# Shaping a helical minibinder against RepA

How can one small protein satisfy oily side chains, charged groups and exposed backbone at once? This site on replication protein RepA, from a Candidatus Aenigmatarchaeota archaeon, spreads all three across its strands, loops and a helix. Every structure here is a computed model, and every outcome is predicted from those models, not measured.

Target sequence, possibly one domain of the protein: MEFYKPRKVASIENDDKKLTLLGKVVDASDGYFVLSDETGKIKINSNFKVEKGSLVRVFCSKFDEELIADFIQNMEGLDWELWKKAESLYLRLI

Starting binder: NEEIDLEKLSPEELFEVAVLLAVRLAQRALEELIEEAYEEEAEKVGGKPSSEERLEIQKKIEAKLAPPQKAFAEFMKAARAALQ

A model of the two together, with the target as the first chain:
């Protein structure tokens, strides 16, 4: 069983297979949307309907240099600042 | 070794660390539930869902995980209030 690796846009590795990204949808088009986090922007191929401006966590499969959305978790209403603080502290403790 | 010296933290700092760790553990638990649910549904269709199958899988997982996701959101609000 492969686990999704939490990444930021700038930290995606070439050999990643499954990863998650947390960010804001800054563009939504037929067949893809663009996700932005504090480190960059990336195109994600998807037939899911996402609203521009929404905060989402995207579970992605990576093929070569393309990302395909497997599942989109709506993070709307979530305290993003607290979420990021918790993640940063945990990484410092392990 | 990325280490925080817990013995040097004030009681308020220790409380904040404890709350943030609880938040992080809850985040991971929810993520694992999503991963397990997705893998289960993907396996039913041969492991590589089509775009149409992904849309149906999304709906099933959203329904299945709505209660734990709502509970997580409420926990986040309580955590913020506890930290101020």
């Amino acid at each position: 069983m492969e686990f999704y690796k939490p990444r930021k846009v700038a930290s995606i590795e070439n050999d990643d297979k499954k990863l998650t990204l947390l960010g804001k949808v800054v563009d939504a088009s037929d067949g893809y949307f663009v996700l932005s986090d504090e480190t960059g922007k990336i195109k994600i191929n998807s037939n899911f309907k996402v609203e521009k401006g929404s905060l989402v966590r995207v579970f992605c499969s990576k093929f070569d240099e393309e990302l395909i959305a497997d599942f989109i978790q709506n993070m709307e209403g979530l305290d993003w600042e607290l979420w990021k603080k918790a993640e940063s502290l945990y990484l410092r403790l392990i | 070794n990325e280490e925080i010296d817990l013995e040097k933290l004030s009681p308020e700092e220790l409380f904040e660390v404890a709350v943030l760790l609880a938040v992080r553990l809850a985040q991971r638990a929810l993520e694992e539930l999503i991963e397990e649910a997705y893998e289960e549904e993907a396996e039913k269709v041969g492991g590589k869902p089509s775009s149409e199958e992904r849309l149906e899988i999304q709906k099933k997982i959203e329904a299945k995980l709505a209660p734990p996701q709502k509970a997580f959101a409420e926990f986040m609000k309580a955590a913020r209030a506890a930290l101020q």

The 84-residue binder meets the target with an N-terminal loop and two helices. Each round is compared with the working design, the best so far, and its edits carry forward only if it ranks higher.

## The target's strands and neighbouring loops

Round 1: What does Gln69Ser do in the binder's second helix?

Prediction: The design ranks far lower. Gln69 hydrogen-bonds to the backbone of target Asn74, whereas serine finds no lasting partner. The binder shifts, losing contacts with Lys85, Leu89 and Arg92 on the target helix. Glutamine's long polar reach probably helps hold the binder in register.

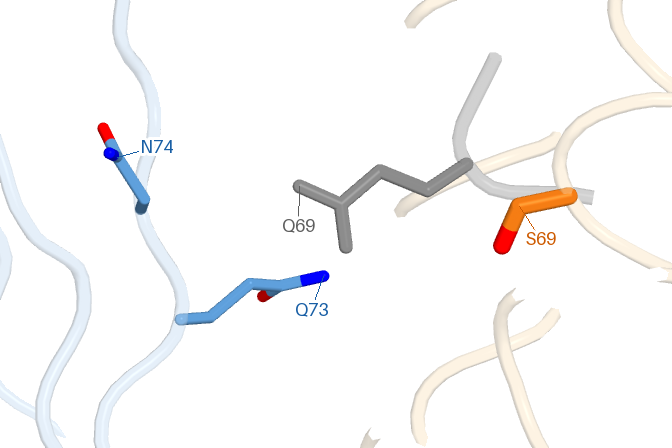
Gln69Ser near target Gln73 and Asn74, with the old side chain gray, the new one orange and target residues blue. The close-ups each come from a single predicted structure, whose polar contacts are dashed; the text follows the consensus of the predictions, so the two can differ.

Round 2: How does Ile34Gln fare in the first helix?

Prediction: The ranking is about the same. Isoleucine lies against target Phe59, Phe71 and Gln73, while glutamine keeps only Phe71. Binder Tyr38 also settles against that ring, which may offset the loss.

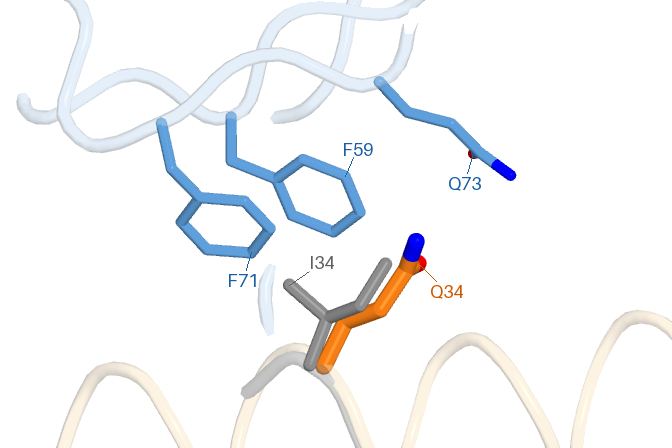
Ile34Gln beside target Phe59, Phe71 and Gln73.

Round 3: What if Leu21Gln, Glu35Asp and Glu39Met in the first helix join Arg80Lys in the second?

Prediction: Modelled binding is essentially unchanged. Gln21 still meets target Leu93. The shorter Asp35 loses target Tyr4 and only grazes Phe59, while Met39 reaches target Phe3 as well as Met1. Lys80 leaves target Leu82 but preserves the salt bridge to Asp79. Gains and losses may cancel.

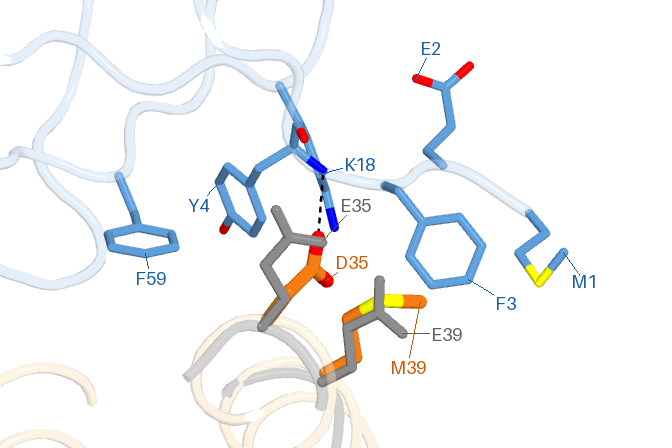
Glu35Asp and Glu39Met with target Met1, Phe3, Tyr4 and Phe59.

Round 4: What comes of Glu35Phe?

Prediction: The design holds its rank. Glutamate touches target Tyr4 and Phe59; the ring instead lies along the target's N-terminus, from Met1 to Tyr4. Covering a possibly mobile chain end seems to earn little.

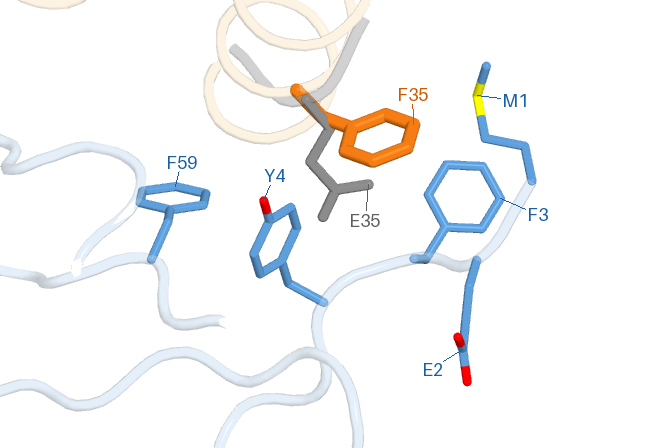
Glu35Phe with target Met1 through Tyr4 and Phe59.

Round 5: How does the second helix respond to Glu62Pro?

Prediction: The variant is a comparable predicted binder. Position 62 loses contact with target Phe71, and binder Tyr38 and Arg54 lose their polar links to target Asp70. Proline also tends to strain helices, so the contacts do not explain this tolerance.

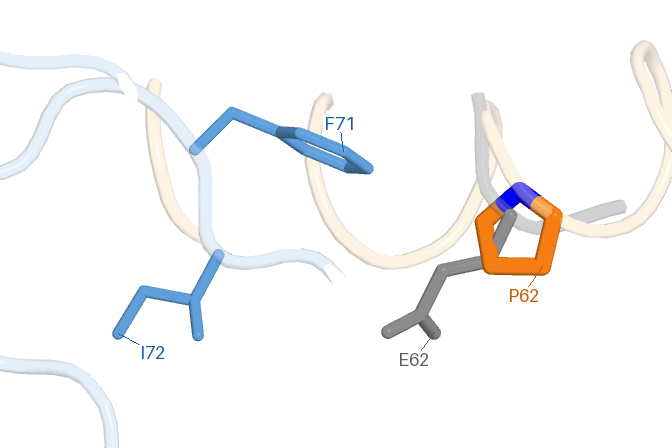
Glu62Pro near target Phe71 and Ile72.

Round 6: Where does Leu30Thr, in the first helix, place the design?

Prediction: It ranks about level. Leucine only brushes target Gln73 and threonine has no regular partner, so there is probably little to lose.

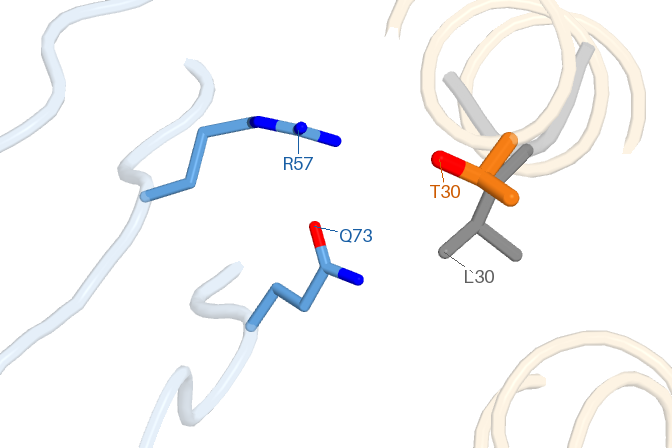
Leu30Thr near target Arg57 and Gln73.

Round 7: What follows from Arg54Phe in the second helix?

Prediction: The modelled interaction hardly changes. Arginine touches target Phe48 and forms a salt bridge with Asp70. Phenylalanine rests against both and against target Asn47, perhaps replacing the charge pair with surface contact.

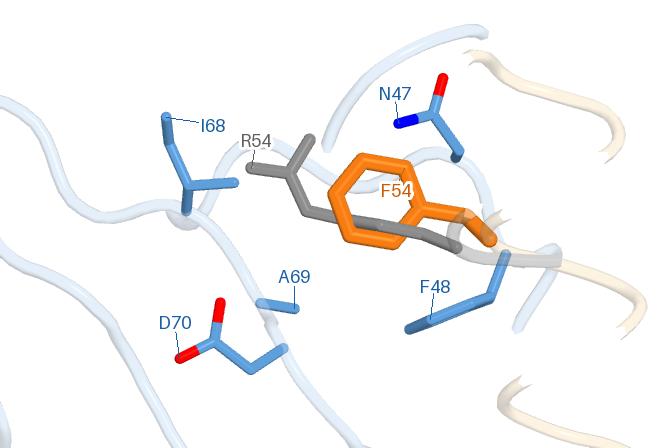
Arg54Phe among target Asn47, Phe48 and Asp70.

Round 8: What do Glu31Gln in the first helix and Arg54Met, Gln58Ile and Gln69Leu in the second do together?

Prediction: They make a poorer predicted binder. Gln31 gains a hydrogen bond to target Arg57, but Met54 disengages. Ile58 and Leu69 still touch the target, yet their hydrocarbon side chains cannot replace the glutamines' hydrogen bonds to its backbone at Ile72 and Asn74. Those losses are a plausible cause, consistent with round 1, though no edit is isolated. The start remains the working design.

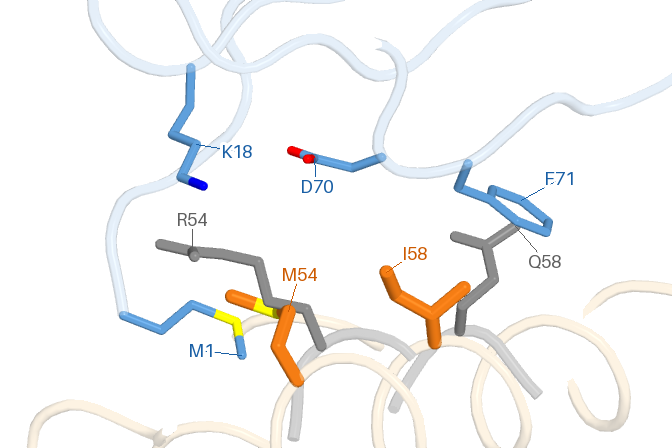
Gln58Ile and Arg54Met near target Asp70 and Phe71, with the old binder laid onto the new pose.

## The target's helix and C-terminus

Round 9: What is the effect of Glu3Lys in the binder's N-terminal loop?

Prediction: The edit is expected to boost binding, and it carries forward. Glutamate scarcely reaches target Arg92. Lysine lies along target Arg92 and Ile94 and hydrogen-bonds to the backbone of Leu91 and Ile94. A positive charge likely suits the exposed carbonyl oxygens where the target helix ends.

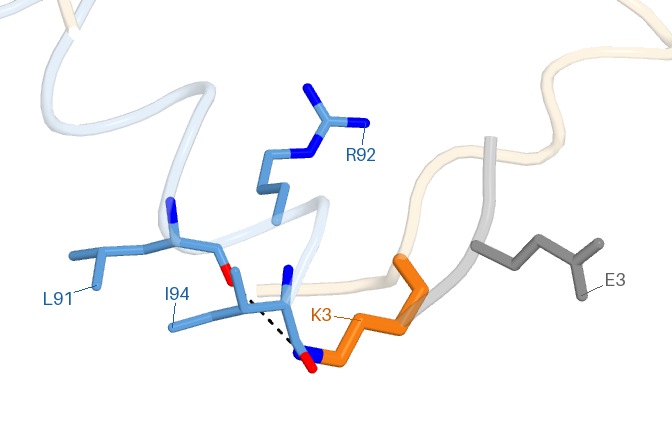
Glu3Lys with target Leu91, Arg92 and Ile94.

Round 10: How does Arg24Tyr fare in the first helix?

Prediction: The design is predicted to bind more tightly, and Tyr24 is kept. In the working design, arginine touches target Glu87 and Tyr90. Tyrosine holds both and adds target Trp83 and Ala86. Its flat ring probably fits this partly aromatic face better, even though binder Glu16 loses its salt bridge to target Lys85.

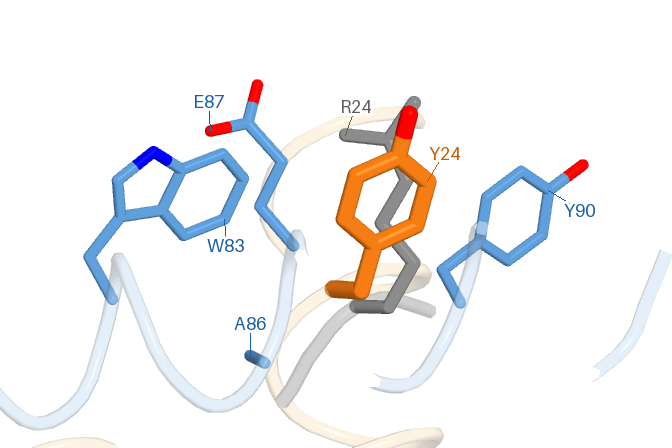
Arg24Tyr with target Trp83, Ala86, Glu87 and Tyr90.

## The surface spanning the target's strands and helix

Round 11: What does Ile34Trp do?

Prediction: The modelled interaction gets weaker. Tryptophan keeps target Phe71 and Gln73 but misses Phe59. Hydrogen bonds from binder Gln27 to target Gln73 and from binder Tyr38 to target Asp70 also disappear. Among these neighbours, the bulky ring may fit awkwardly.

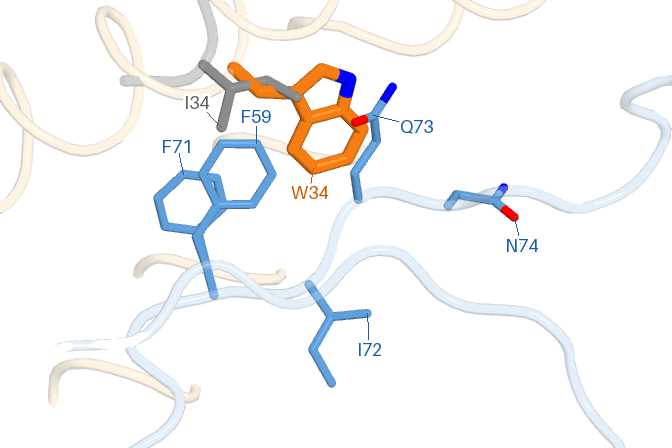
Ile34Trp beside target Phe59, Phe71 and Gln73.

Round 12: What comes of Gln27Thr in the first helix?

Prediction: The rank barely moves. Threonine stays against target Trp83 but gives up the hydrogen bond to Gln73. That bond appears dispensable, or is offset by a new one between binder Glu31 and target Thr20.

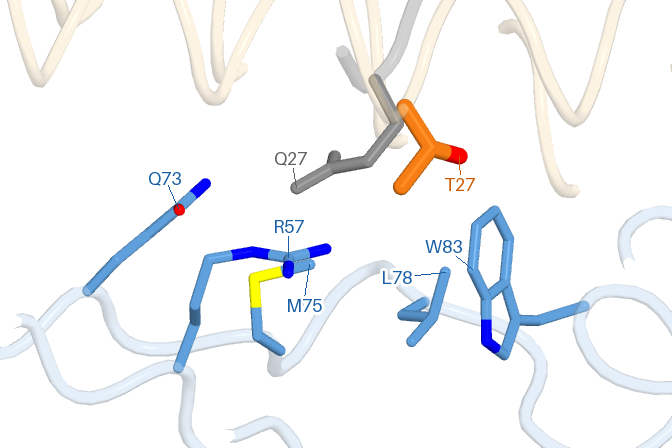
Gln27Thr near target Gln73 and Trp83.

Round 13: How does Ile61Leu, in the second helix, compare?

Prediction: Expected binding is much the same. Both side chains touch target Phe71, and their matching size and oiliness probably make them interchangeable here.

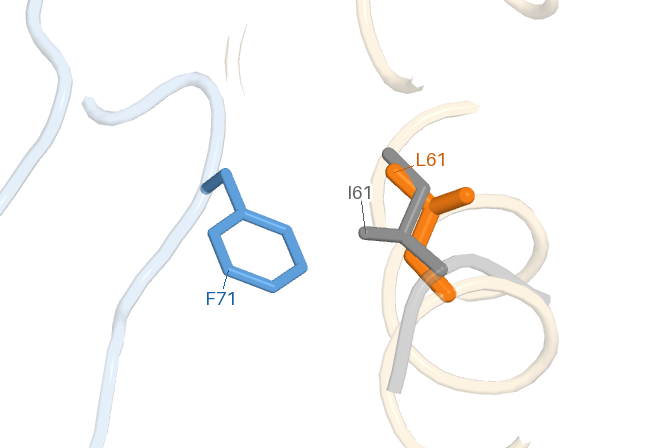
Ile61Leu beside target Phe71.

Round 14: What happens with Met76Phe, farther along that helix?

Prediction: The variant ranks alongside the working design. Phenylalanine retains methionine's contacts with target Asp79 and Leu82 and adds Leu78. The spot seems to accept another far-reaching hydrophobic side chain without rewarding it.

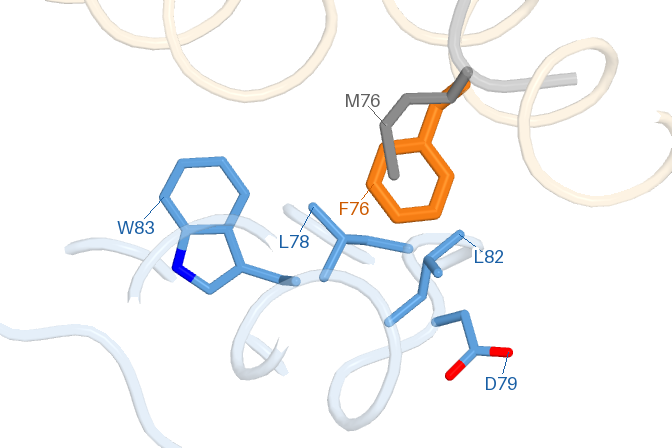
Met76Phe with target Leu78, Asp79 and Leu82.

Round 15: What results from combining Gln27Thr, Glu31Trp, Ile34Trp and Arg54Lys?

Prediction: This is a better predicted binder, and all four edits carry forward. Trp31 gives up a salt bridge to target Arg57 but spans Arg57, Met75 and Trp83. Trp34 covers target Phe59, Phe71 and Gln73, as isoleucine does, and adds Met1. Thr27 stays on target Trp83, while Lys54 keeps the salt bridge to target Asp70 and touches Phe71.

Since Ile34Trp alone ranks lower and Gln27Thr alone is neutral, context seems to matter. Binder positions 27, 31 and 34 share a helix face and may accommodate one another, but no single edit can take the credit.

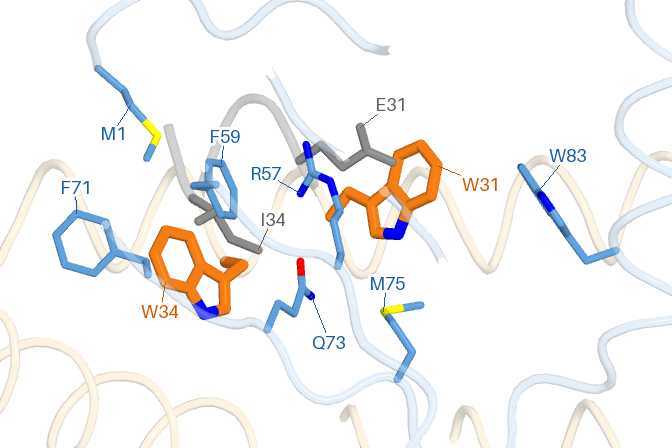
Glu31Trp and Ile34Trp with target Arg57, Phe59, Phe71, Met75 and Trp83.

Round 16: What do Glu2Pro, Trp31Glu, Glu36Ala and Ile61Leu do across the loop and both helices?

Prediction: Modelled binding stays about level. Pro2 preserves a hydrogen bond from its backbone to target Arg92, position 36 is idle either way, and Leu61 picks up target Phe71. Glu31 exchanges target Met75 and Trp83 for Phe59, a hydrogen bond to Thr20 and a salt bridge to Arg57. This suggests that round 15's gain does not rest on Trp31 alone.

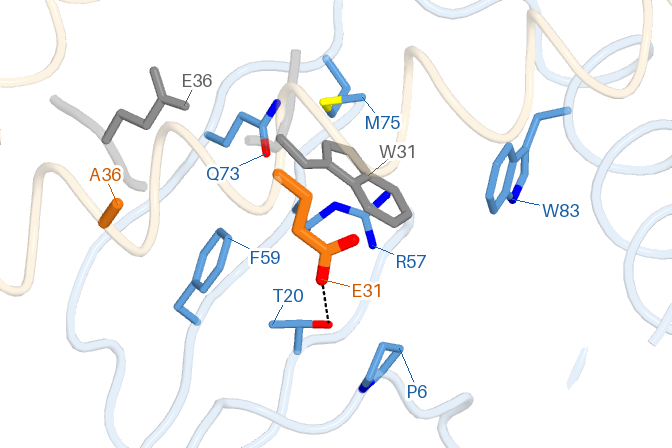
Trp31Glu and Glu36Ala with target Thr20, Arg57, Phe59, Met75 and Trp83.

## Around target Asp70 and Asp79

Round 17: Where does Met76Ile place the design?

Prediction: It ranks lower. Methionine now stretches across target Gly77, Leu78, Asp79 and Leu82, whereas isoleucine meets only Asp79. Given that phenylalanine is tolerated, the likely problem is isoleucine's shorter reach and its branch close to the backbone.

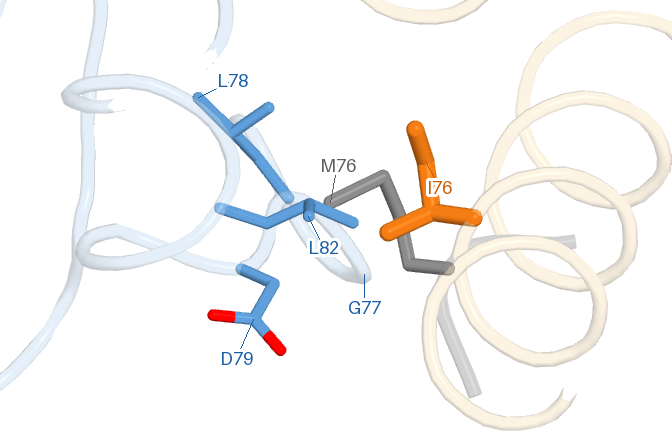
Met76Ile with target Gly77, Leu78, Asp79 and Leu82.

Round 18: What is the effect of Lys54Arg?

Prediction: The design is expected to bind about as well. Arginine keeps the contact with target Phe71 but lacks lysine's salt bridge to Asp70 in this model. As in round 7, that charge pair appears optional.

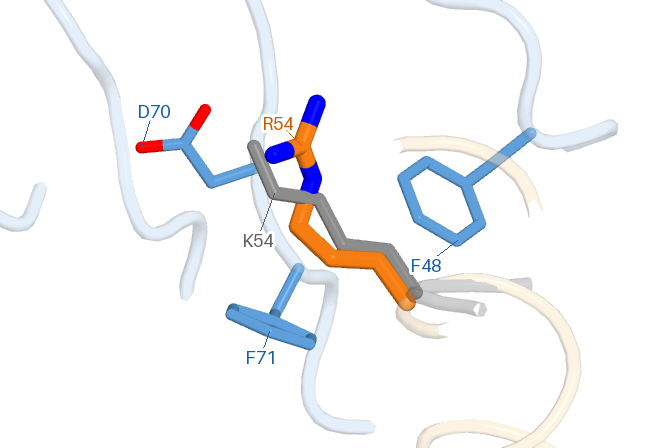
Lys54Arg near target Phe48, Asp70 and Phe71.

Round 19: How does Arg80Leu fare?

Prediction: The edit is predicted to diminish binding. Leucine touches target Asp79 and Leu82 but cannot reproduce arginine's salt bridge to the aspartate, and binder Leu30 and Trp31 lose target Met75. Lysine keeps the bridge in round 3's neutral combination, so positive charge probably matters here.

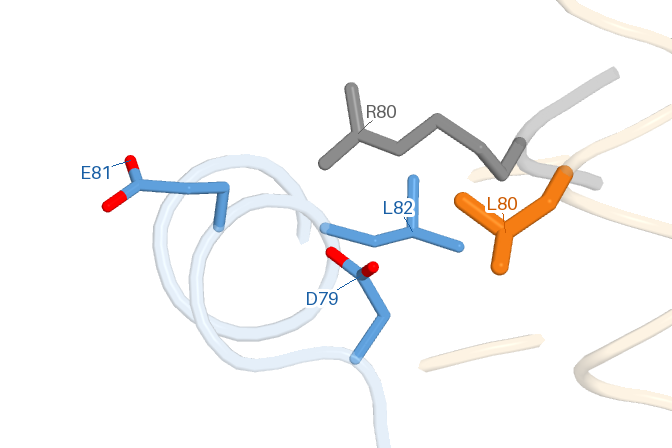
Arg80Leu with target Asp79, Glu81 and Leu82.

## The whole interface

The best design is that of round 15, carrying Glu3Lys, Arg24Tyr, Gln27Thr, Glu31Trp, Ile34Trp and Arg54Lys. It ranks far higher than the start, and its interface is modelled with confidence.

Its sequence: NEKIDLEKLSPEELFEVAVLLAVYLATRALWELWEEAYEEEAEKVGGKPSSEEKLEIQKKIEAKLAPPQKAFAEFMKAARAALQ

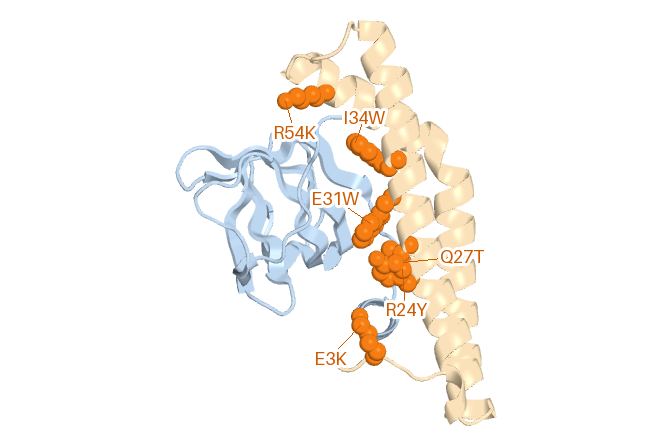
The final complex, with the target pale blue, the binder pale orange and side chains that differ from the start as orange spheres.

What does this target want from a binder?

Along the target helix, the predictions favor lysine at binder position 3 to meet the backbone at the helix end, and tyrosine at 24 to lie between target Trp83 and Tyr90. Each is supported by a single edit. Binder Ile4, Val17, Leu20 and Val23 add hydrophobic contact, though they go untested.

Over the strands, the predictions favor binder Thr27, Trp31, Trp34 and Lys54 as a set, covering the surface from target Phe71 to Trp83. Positions 31 and 54 accept varied chemistry, as does 35.

On the second helix, they favor glutamine at 69, which bonds to target backbone at Asn74 in the start and Glu76 in the best design. Binder Gln58 plays a similar part, on less direct evidence. Position 76 suits a hydrophobic side chain with reach, such as methionine or phenylalanine, and 80 a positive charge facing target Asp79.

The predictions argue against a short or nonpolar side chain at binder position 69, isoleucine at 76, removing the charge at 80, and placing tryptophan at 34 without accompanying changes.